The target is a bacterial DUF6915 domain-containing protein.

Target sequence: MAHPYHHAVSSARTFGGQPEEYLPIHNWFDQTKAHLPDVRHRALLHSSFGIFLCEQVFGATLTLATGRQVPVRLIGEQHVREDMGGEIPTVQDWLGDLPLRPWMTRGAARLSEEGT

Starting antibody Fv, with the heavy and light chains each numbered sequentially: VH: EVQLQESGPSLVKPSQTLSLTCSVTGDSVTSLSWSWIRKFPGNKLEYMGYIFTLGSTYYHPSLKSRISITRDTSKNQHYLQLSSVTTEDTATYYCANLYEGYWGEGTLVTVSA VL: DIVLTQSPATLSVTPGDSVSLSCRASQSIDIDLHWYQQKSHESPRLLIKYASSRMSGIPSRFSGSGSGTDFTLSINSVETEDFGMYFCQQGFSKPYTFGGGTKLEIK

A model of the two together, with the target as the first chain:
Amino acid sequence: MAHPYHHAVSSARTFGGQPEEYLPIHNWFDQTKAHLPDVRHRALLHSSFGIFLCEQVFGATLTLATGRQVPVRLIGEQHVREDMGGEIPTVQDWLGDLPLRPWMTRGAARLSEEGT
Amino acid sequence: EVQLQESGPSLVKPSQTLSLTCSVTGDSVTSLSWSWIRKFPGNKLEYMGYIFTLGSTYYHPSLKSRISITRDTSKNQHYLQLSSVTTEDTATYYCANLYEGYWGEGTLVTVSA
Amino acid sequence: DIVLTQSPATLSVTPGDSVSLSCRASQSIDIDLHWYQQKSHESPRLLIKYASSRMSGIPSRFSGSGSGTDFTLSINSVETEDFGMYFCQQGFSKPYTFGGGTKLEIK
Repeated sequence: MAHPYHHAVSSARTFGGQPEEYLPIHNWFDQTKAHLPDVRHRALLHSSFGIFLCEQVFGATLTLATGRQVPVRLIGEQHVREDMGGEIPTVQDWLGDLPLRPWMTRGAARLSEEGT
Repeated sequence: EVQLQESGPSLVKPSQTLSLTCSVTGDSVTSLSWSWIRKFPGNKLEYMGYIFTLGSTYYHPSLKSRISITRDTSKNQHYLQLSSVTTEDTATYYCANLYEGYWGEGTLVTVSA
Repeated sequence: DIVLTQSPATLSVTPGDSVSLSCRASQSIDIDLHWYQQKSHESPRLLIKYASSRMSGIPSRFSGSGSGTDFTLSINSVETEDFGMYFCQQGFSKPYTFGGGTKLEIK
């Protein structure tokens, strides 16, 4: 739905600098579009865990051309809030109605049976 | 333009359940997260919780045992229920989306015998 | 919970004065601090997001600054429509919290 440039404009408006400085972070959040054909691609990275991963990839701060440092967490939070209607889901929020299936426990059940 | 309107009883007796409706126009109730905030006498604001676009909820820990926020997509409404009220629950109640800055007009609810 | 302490509780000024309102957080909240105005019988109006980002349609006489624990809302040359309550709100950690407010009133 929202193009990554729209998020970059929002980041520049909020935190300063130019939209182009923010595009790598916003493109990173939305690259999951290649893996699902609709907005459910957001389940992959649009969460508090996805923001944590964003910090692992880009570091704690983004340094603008002016020298100003912007917390990557806030840029990630802005992206996710804009796409998710104002709040940041947890992974559990996305998983909510996903039932536990027998195949999800393969290997783990065998290891548990053997170990105990 | 998104508009929010609270409705419900203005007087509730202690131990009863406070029930409020927020009617949403200008967008679908599923497109945004919807929060409830209350303003006590003396101008203290308290964030109560929200219903998320995905349908899950968040509640302030002090209210978690008494609060329920739900929605009805066919009516484009969301709802607050607060059970076991006391006079300390007397406040003006707002529905809102804090991130976008959308607020309803607010409705005063008085809890008294 | 993160406590936001606003001071002063009341600020009496004459139109044309410049004023500063303080909000102090009980722990660092980076720049995740937002300012609201609420006039009598109205809903809160979001003025500033993220300490210093003025919302569309908000006059340039309003400005915000600060990071970490200490934040300031400044009004350069107060106008008569500016009188009312001002609240800060943190979005850093749930539950989100509001300050106790500063009343801006005519002297």

All structures and changes in binding described here come from prediction, not from measurement.

## Candidate 1: light G91D

Light G91D is predicted to be beneficial and gives the first new lead. Gly91, in CDR-L3, has no side chain and only grazes Arg81, on a helix of the target. Aspartate places a carboxylate there and forms a salt bridge with the arginine. The new ion pair is the likely source of the gain, and it apparently outweighs the loss of a contact between light Ile31 and target Phe15.

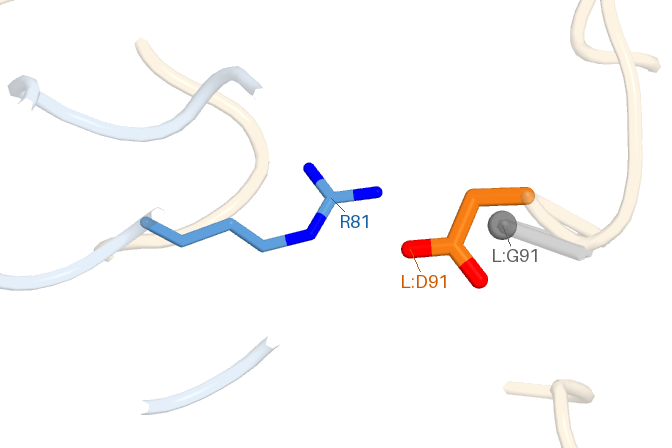
Light G91D beside target Arg81, with the old side chain in gray, the new one in orange and target residues in blue. Throughout, dashed lines are the polar contacts of just the one model drawn; the text counts only contacts that most of the models share.

## Candidate 2: heavy F52N + heavy E100Y + light F92Y

With heavy F52N + heavy E100Y + light F92Y, the modelled interaction gets stronger, and all three mutations pass into the current lead. In CDR-H2, Phe52 lies against target Met84, Glu87, Pro89 and Asp93, whereas the smaller Asn52 trades this broad contact for a hydrogen bond to Asp93. Nearby, heavy Leu54 now reaches target Pro89 and heavy Ser56 settles against Asp93.

In CDR-H3, Glu100 has no persistent partner, and Tyr100 just brushes target Glu82 and Gly85. Light Tyr92 rests on target Arg73 as the phenylalanine did. A closer fit of CDR-H2 could help, as could removing a negative charge near Glu82, but this comparison cannot apportion the credit.

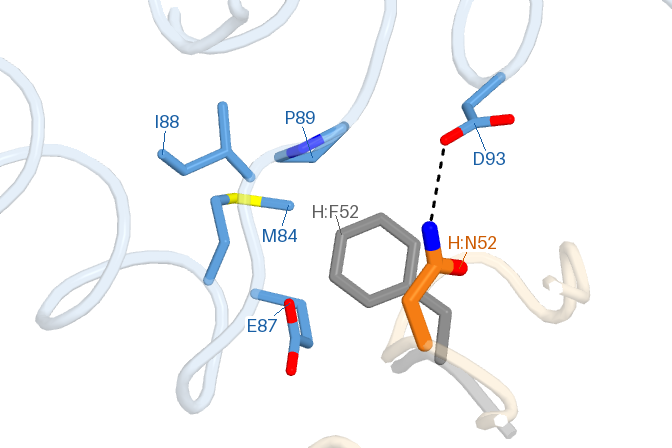
Heavy F52N with target Met84, Glu87, Ile88, Pro89 and Asp93.

## Candidate 3: light Y50N

Light Y50N scores below the current lead and is set aside. The ring of Tyr50, in CDR-L2, covers Thr14 and Phe15 on a helix near the target's N-terminus. Asparagine keeps only the Thr14 contact, and the neighbouring light Ser53 loses its own contact with that threonine. A short amide is probably a poor substitute for an aromatic ring against a hydrophobic group such as Phe15.

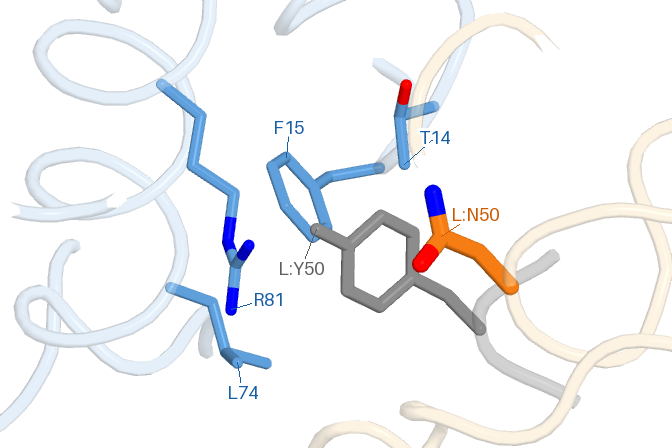
Light Y50N with target Thr14, Phe15, Leu74 and Arg81.

## Candidate 4: heavy N52Y

Heavy N52Y brings a large predicted loss, so Asn52 stays. Tyrosine lies along the target loop at Glu87, Ile88 and Pro89 and hydrogen-bonds to the backbone of Glu87. However, the asparagine's hydrogen bond to target Asp93 disappears, and heavy Ser56 no longer sits snugly against that aspartate. The earlier Phe52 also lacked both features, which suggests that a compact polar side chain serving Asp93 is worth more here than the extra surface of a ring.

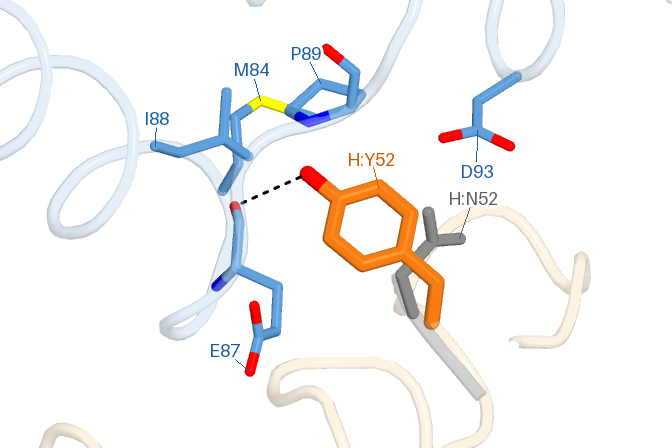
Heavy N52Y with target Met84, Glu87, Ile88, Pro89 and Asp93.

## Candidate 5: light Y96K

Light Y96K yields a predicted gain, and this candidate becomes the current lead. Tyr96, in CDR-L3, touches target Glu87 and hydrogen-bonds to it. Lysine replaces these contacts with a salt bridge, although it also brings a positive charge close to target Arg81. The attraction seems to prevail, perhaps because light Asp91 already offsets the arginine's charge. CDR-L3 now presents an acid to a basic target residue and a base to an acidic one.

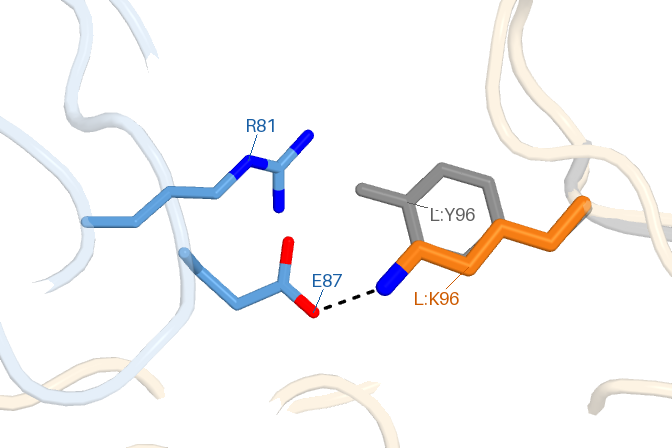
Light Y96K with target Arg81 and Glu87.

## Candidate 6: light I31L

Light I31L is predicted to be neutral and is not adopted. At this CDR-L1 position, isoleucine and leucine both lean on target Leu74. The two isomers offer similar hydrophobic bulk, and the contact appears indifferent to where the side chain branches.

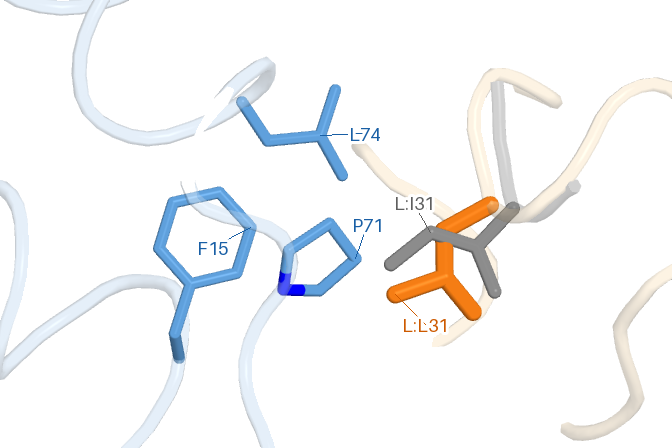
Light I31L with target Phe15, Pro71 and Leu74.

## Candidate 7: heavy L32M

Heavy L32M leaves the modelled interaction essentially unchanged, and the lead keeps its leucine. Leu32, in CDR-H1, rests against Gly85 in the target loop, while the more flexible methionine makes only glancing contact. Glycine offers little surface to bury, which may be why loosening this contact has no evident cost.

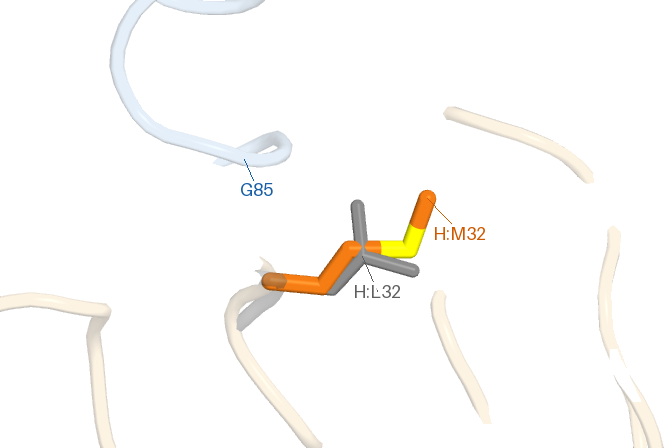
Heavy L32M beside target Gly85.

## Candidate 8: heavy S31P

Heavy S31P scores level with the current lead and is not retained. Serine and proline alike lie at the fringe of the interface, scarcely reaching target Gly85. Proline restricts the backbone and removes an amide hydrogen, but this part of CDR-H1 seems to accommodate it without gaining anything.

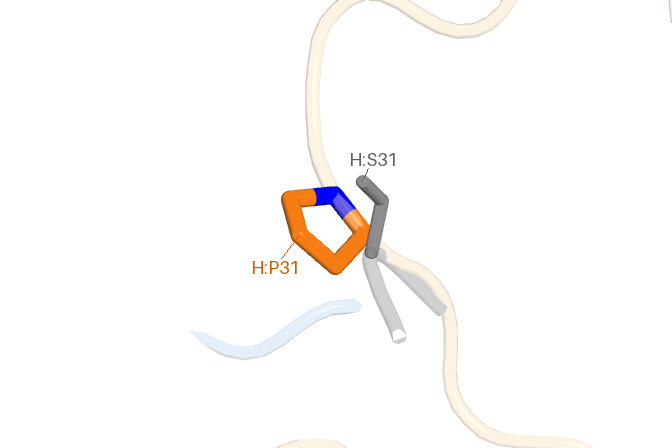
Heavy S31P, with no target residue near enough to be drawn.

## Candidate 9: heavy S33A

The predicted effect of heavy S33A is neutral, so Ser33 remains. Both residues of this CDR-H1 pair touch target Glu87 and form a main-chain hydrogen bond with the backbone of target Gly85. That bond needs no help from the serine hydroxyl, which probably explains why alanine serves equally well.

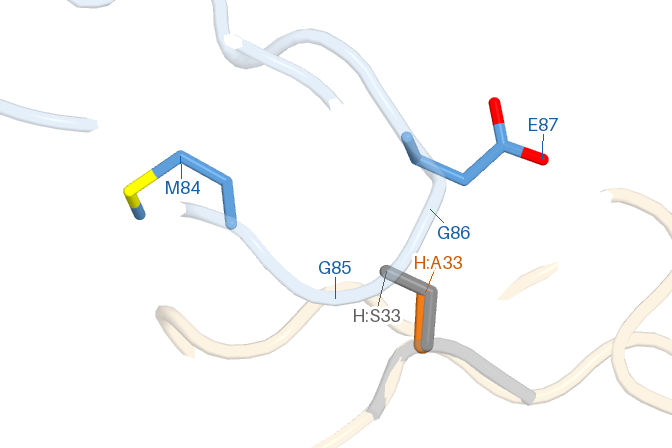
Heavy S33A with target Met84, Gly85, Gly86 and Glu87.

## Candidate 10: light K96V

With light K96V the modelled interaction gets weaker, and the lysine is kept. Valine is short and uncharged and makes no lasting contact with the target. The mutation removes the repulsion from target Arg81, but also the salt bridge to Glu87. Taken with the earlier tyrosine, the result suggests that this position rewards both the length to reach Glu87 and the charge to pair with it.

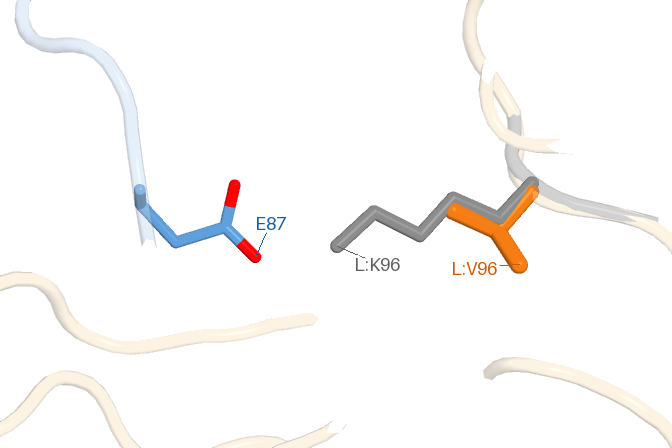
Light K96V beside target Glu87.

## Candidate 11: light Y92F

Light Y92F, a return to the starting residue, produces neither a predicted gain nor a loss, and the lead retains Tyr92. Either ring lies against target Arg73, as aromatic groups often do with arginine, so the hydroxyl appears dispensable. By inference, the gain in candidate 2 owes more to one or both of its heavy-chain mutations.

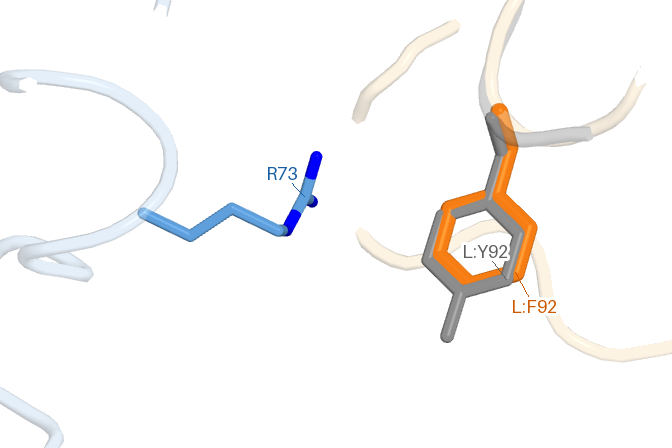
Light Y92F beside target Arg73.

## Candidate 12: heavy Y50Q

Heavy Y50Q scores about the same as the current lead and goes no further. Tyr50, in CDR-H2, flanks target Glu87. Glutamine maintains that contact and adds a hydrogen bond to the glutamate. An extra hydrogen bond need not be a net benefit: its partners must give up bonds to water, and Glu87 is already paired with light Lys96.

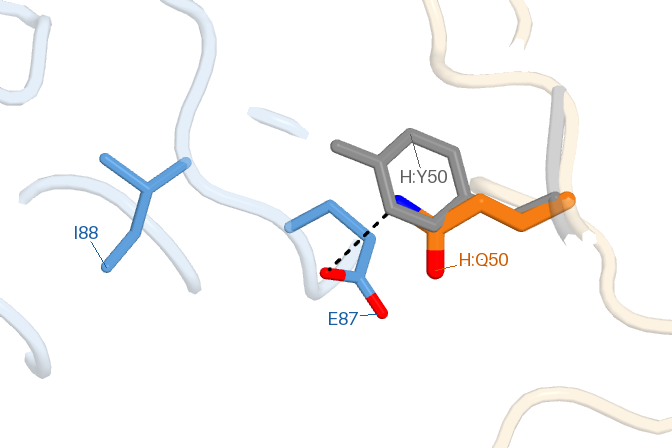
Heavy Y50Q with target Glu87 and Ile88.

## Candidate 13: heavy L54W

Heavy L54W is predicted to be deleterious and is rejected. Leu54, in CDR-H2, nestles among target Met84, Pro89, Asp93 and Trp94. Tryptophan keeps the other contacts but loses Trp94, and the effects spread along the loop. Heavy Asn52 and Ser56 both lose their hydrogen bonds to Asp93, and heavy Thr53 no longer fits against Met84. The indole is probably too bulky for this largely hydrophobic site and displaces its neighbours.

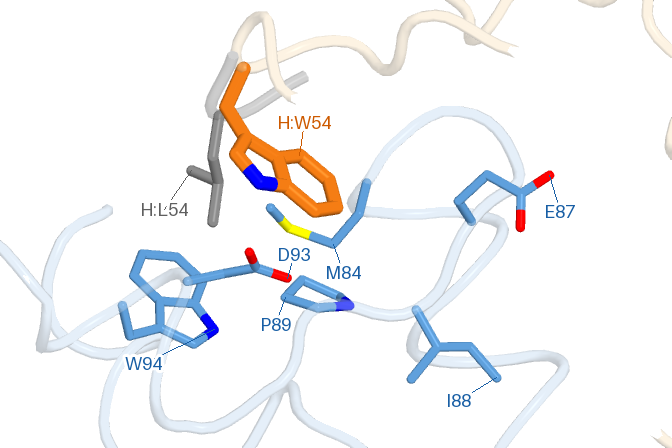
Heavy L54W with target Met84, Pro89, Asp93 and Trp94, among others.

## Candidate 14: heavy Y50F

Heavy Y50F makes no appreciable difference to predicted binding, and Tyr50 stays in place. Phenylalanine borders target Glu87 just as tyrosine does. Since tyrosine, glutamine and phenylalanine all fare alike, the position seems to require neither a hydroxyl nor a ring.

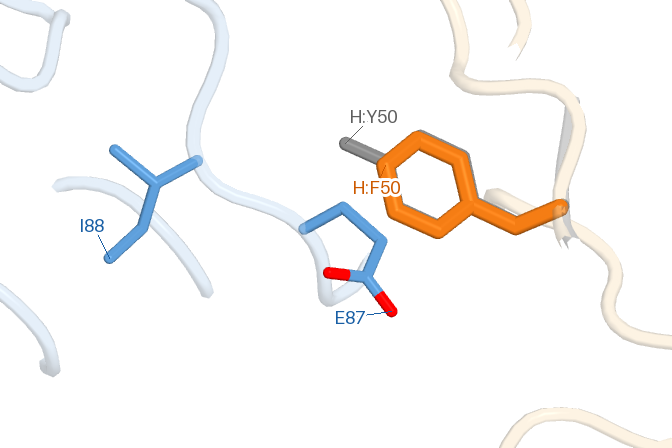
Heavy Y50F with target Glu87 and Ile88.

## Candidate 15: heavy S33Q

Heavy S33Q results in a predicted loss and is not carried forward. Glutamine preserves the backbone hydrogen bond to target Gly85 and the contact with Glu87, and it also reaches Gly86. Meanwhile, heavy Thr53 loses its close fit against target Met84. Given that alanine is tolerated, size is the likely problem, with the longer side chain crowding the spot where the target loop meets the heavy chain.

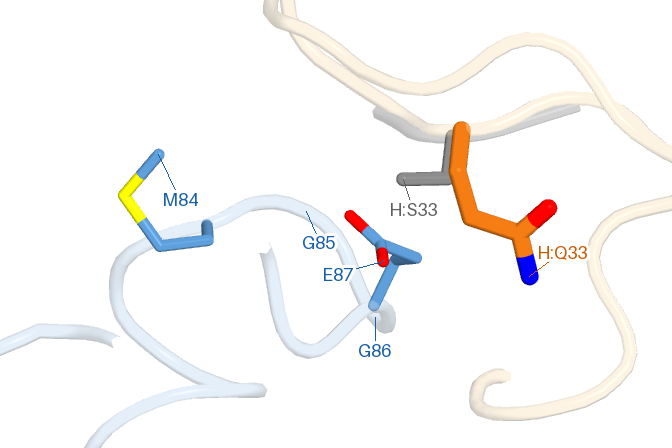
Heavy S33Q with target Met84, Gly85, Gly86 and Glu87.

## Candidate 16: heavy T53V + L54E + Y99N

Heavy T53V + L54E + Y99N scores far below the current lead, and none of the mutations is kept. Val53 still touches target Met84 but lacks the hydroxyl with which threonine bonds to its backbone. Glu54 gives up the leucine's contacts with target Met84, Pro89 and Trp94 and sets a negative charge near Asp93, which also loses its hydrogen bond from heavy Asn52. In CDR-H3, Asn99 contacts target Arg81 and Gly86 as tyrosine does. An acid in a hydrophobic site beside another acid is a plausible cause of the loss, but the mutations are not tested separately.

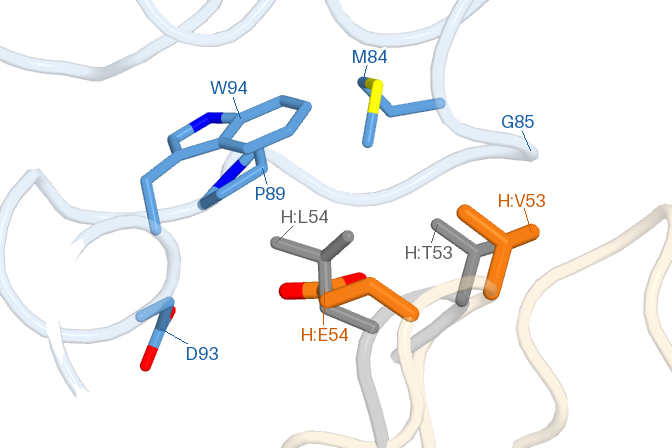
Heavy L54E and T53V with target Met84, Gly85, Pro89, Asp93 and Trp94.

## The final design

Candidate 5 is the best design overall. It carries heavy F52N + E100Y and light G91D + F92Y + Y96K, and its predicted binding is far stronger than that of the starting antibody, with an interface modelled at high confidence.

Final sequence: VH: EVQLQESGPSLVKPSQTLSLTCSVTGDSVTSLSWSWIRKFPGNKLEYMGYINTLGSTYYHPSLKSRISITRDTSKNQHYLQLSSVTTEDTATYYCANLYYGYWGEGTLVTVSA VL: DIVLTQSPATLSVTPGDSVSLSCRASQSIDIDLHWYQQKSHESPRLLIKYASSRMSGIPSRFSGSGSGTDFTLSINSVETEDFGMYFCQQDYSKPKTFGGGTKLEIK

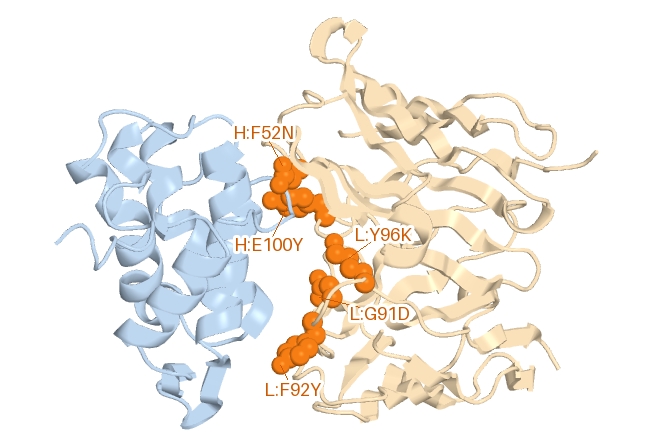
The whole final complex, with the target in pale blue, the antibody in pale orange and side chains that differ from the start as orange spheres.

## What this target wants from a binder

On the light chain, the predictions favor complementary charges in CDR-L3: aspartate at 91 for target Arg81, and lysine at 96 for target Glu87. They also favor tyrosine over a small polar residue at light 50, against target Thr14 and Phe15. Either phenylalanine or tyrosine suits light 92 beside target Arg73, which also forms salt bridges with light Asp30 and Asp32, both untested.

On the heavy chain, they favor a close-fitting CDR-H2. Asn52 and Ser56 hydrogen-bond to target Asp93, Thr53 bonds to the backbone of Met84, and a medium-sized hydrophobic residue, Leu54, sits among Met84, Pro89 and Trp94. A small residue at heavy 33, serine or alanine, holds the backbone of target Gly85, as does heavy Asn97. Heavy 31, 32 and 50 and light 31 tolerate the substitutions tried.

The predictions argue against added bulk at heavy 33, 52 and 54, against a short uncharged residue at light 96, and, less certainly, against an acid at heavy 54. New contacts do not appear to pay when they cost the hydrogen bonds to target Asp93 or the fit around Met84.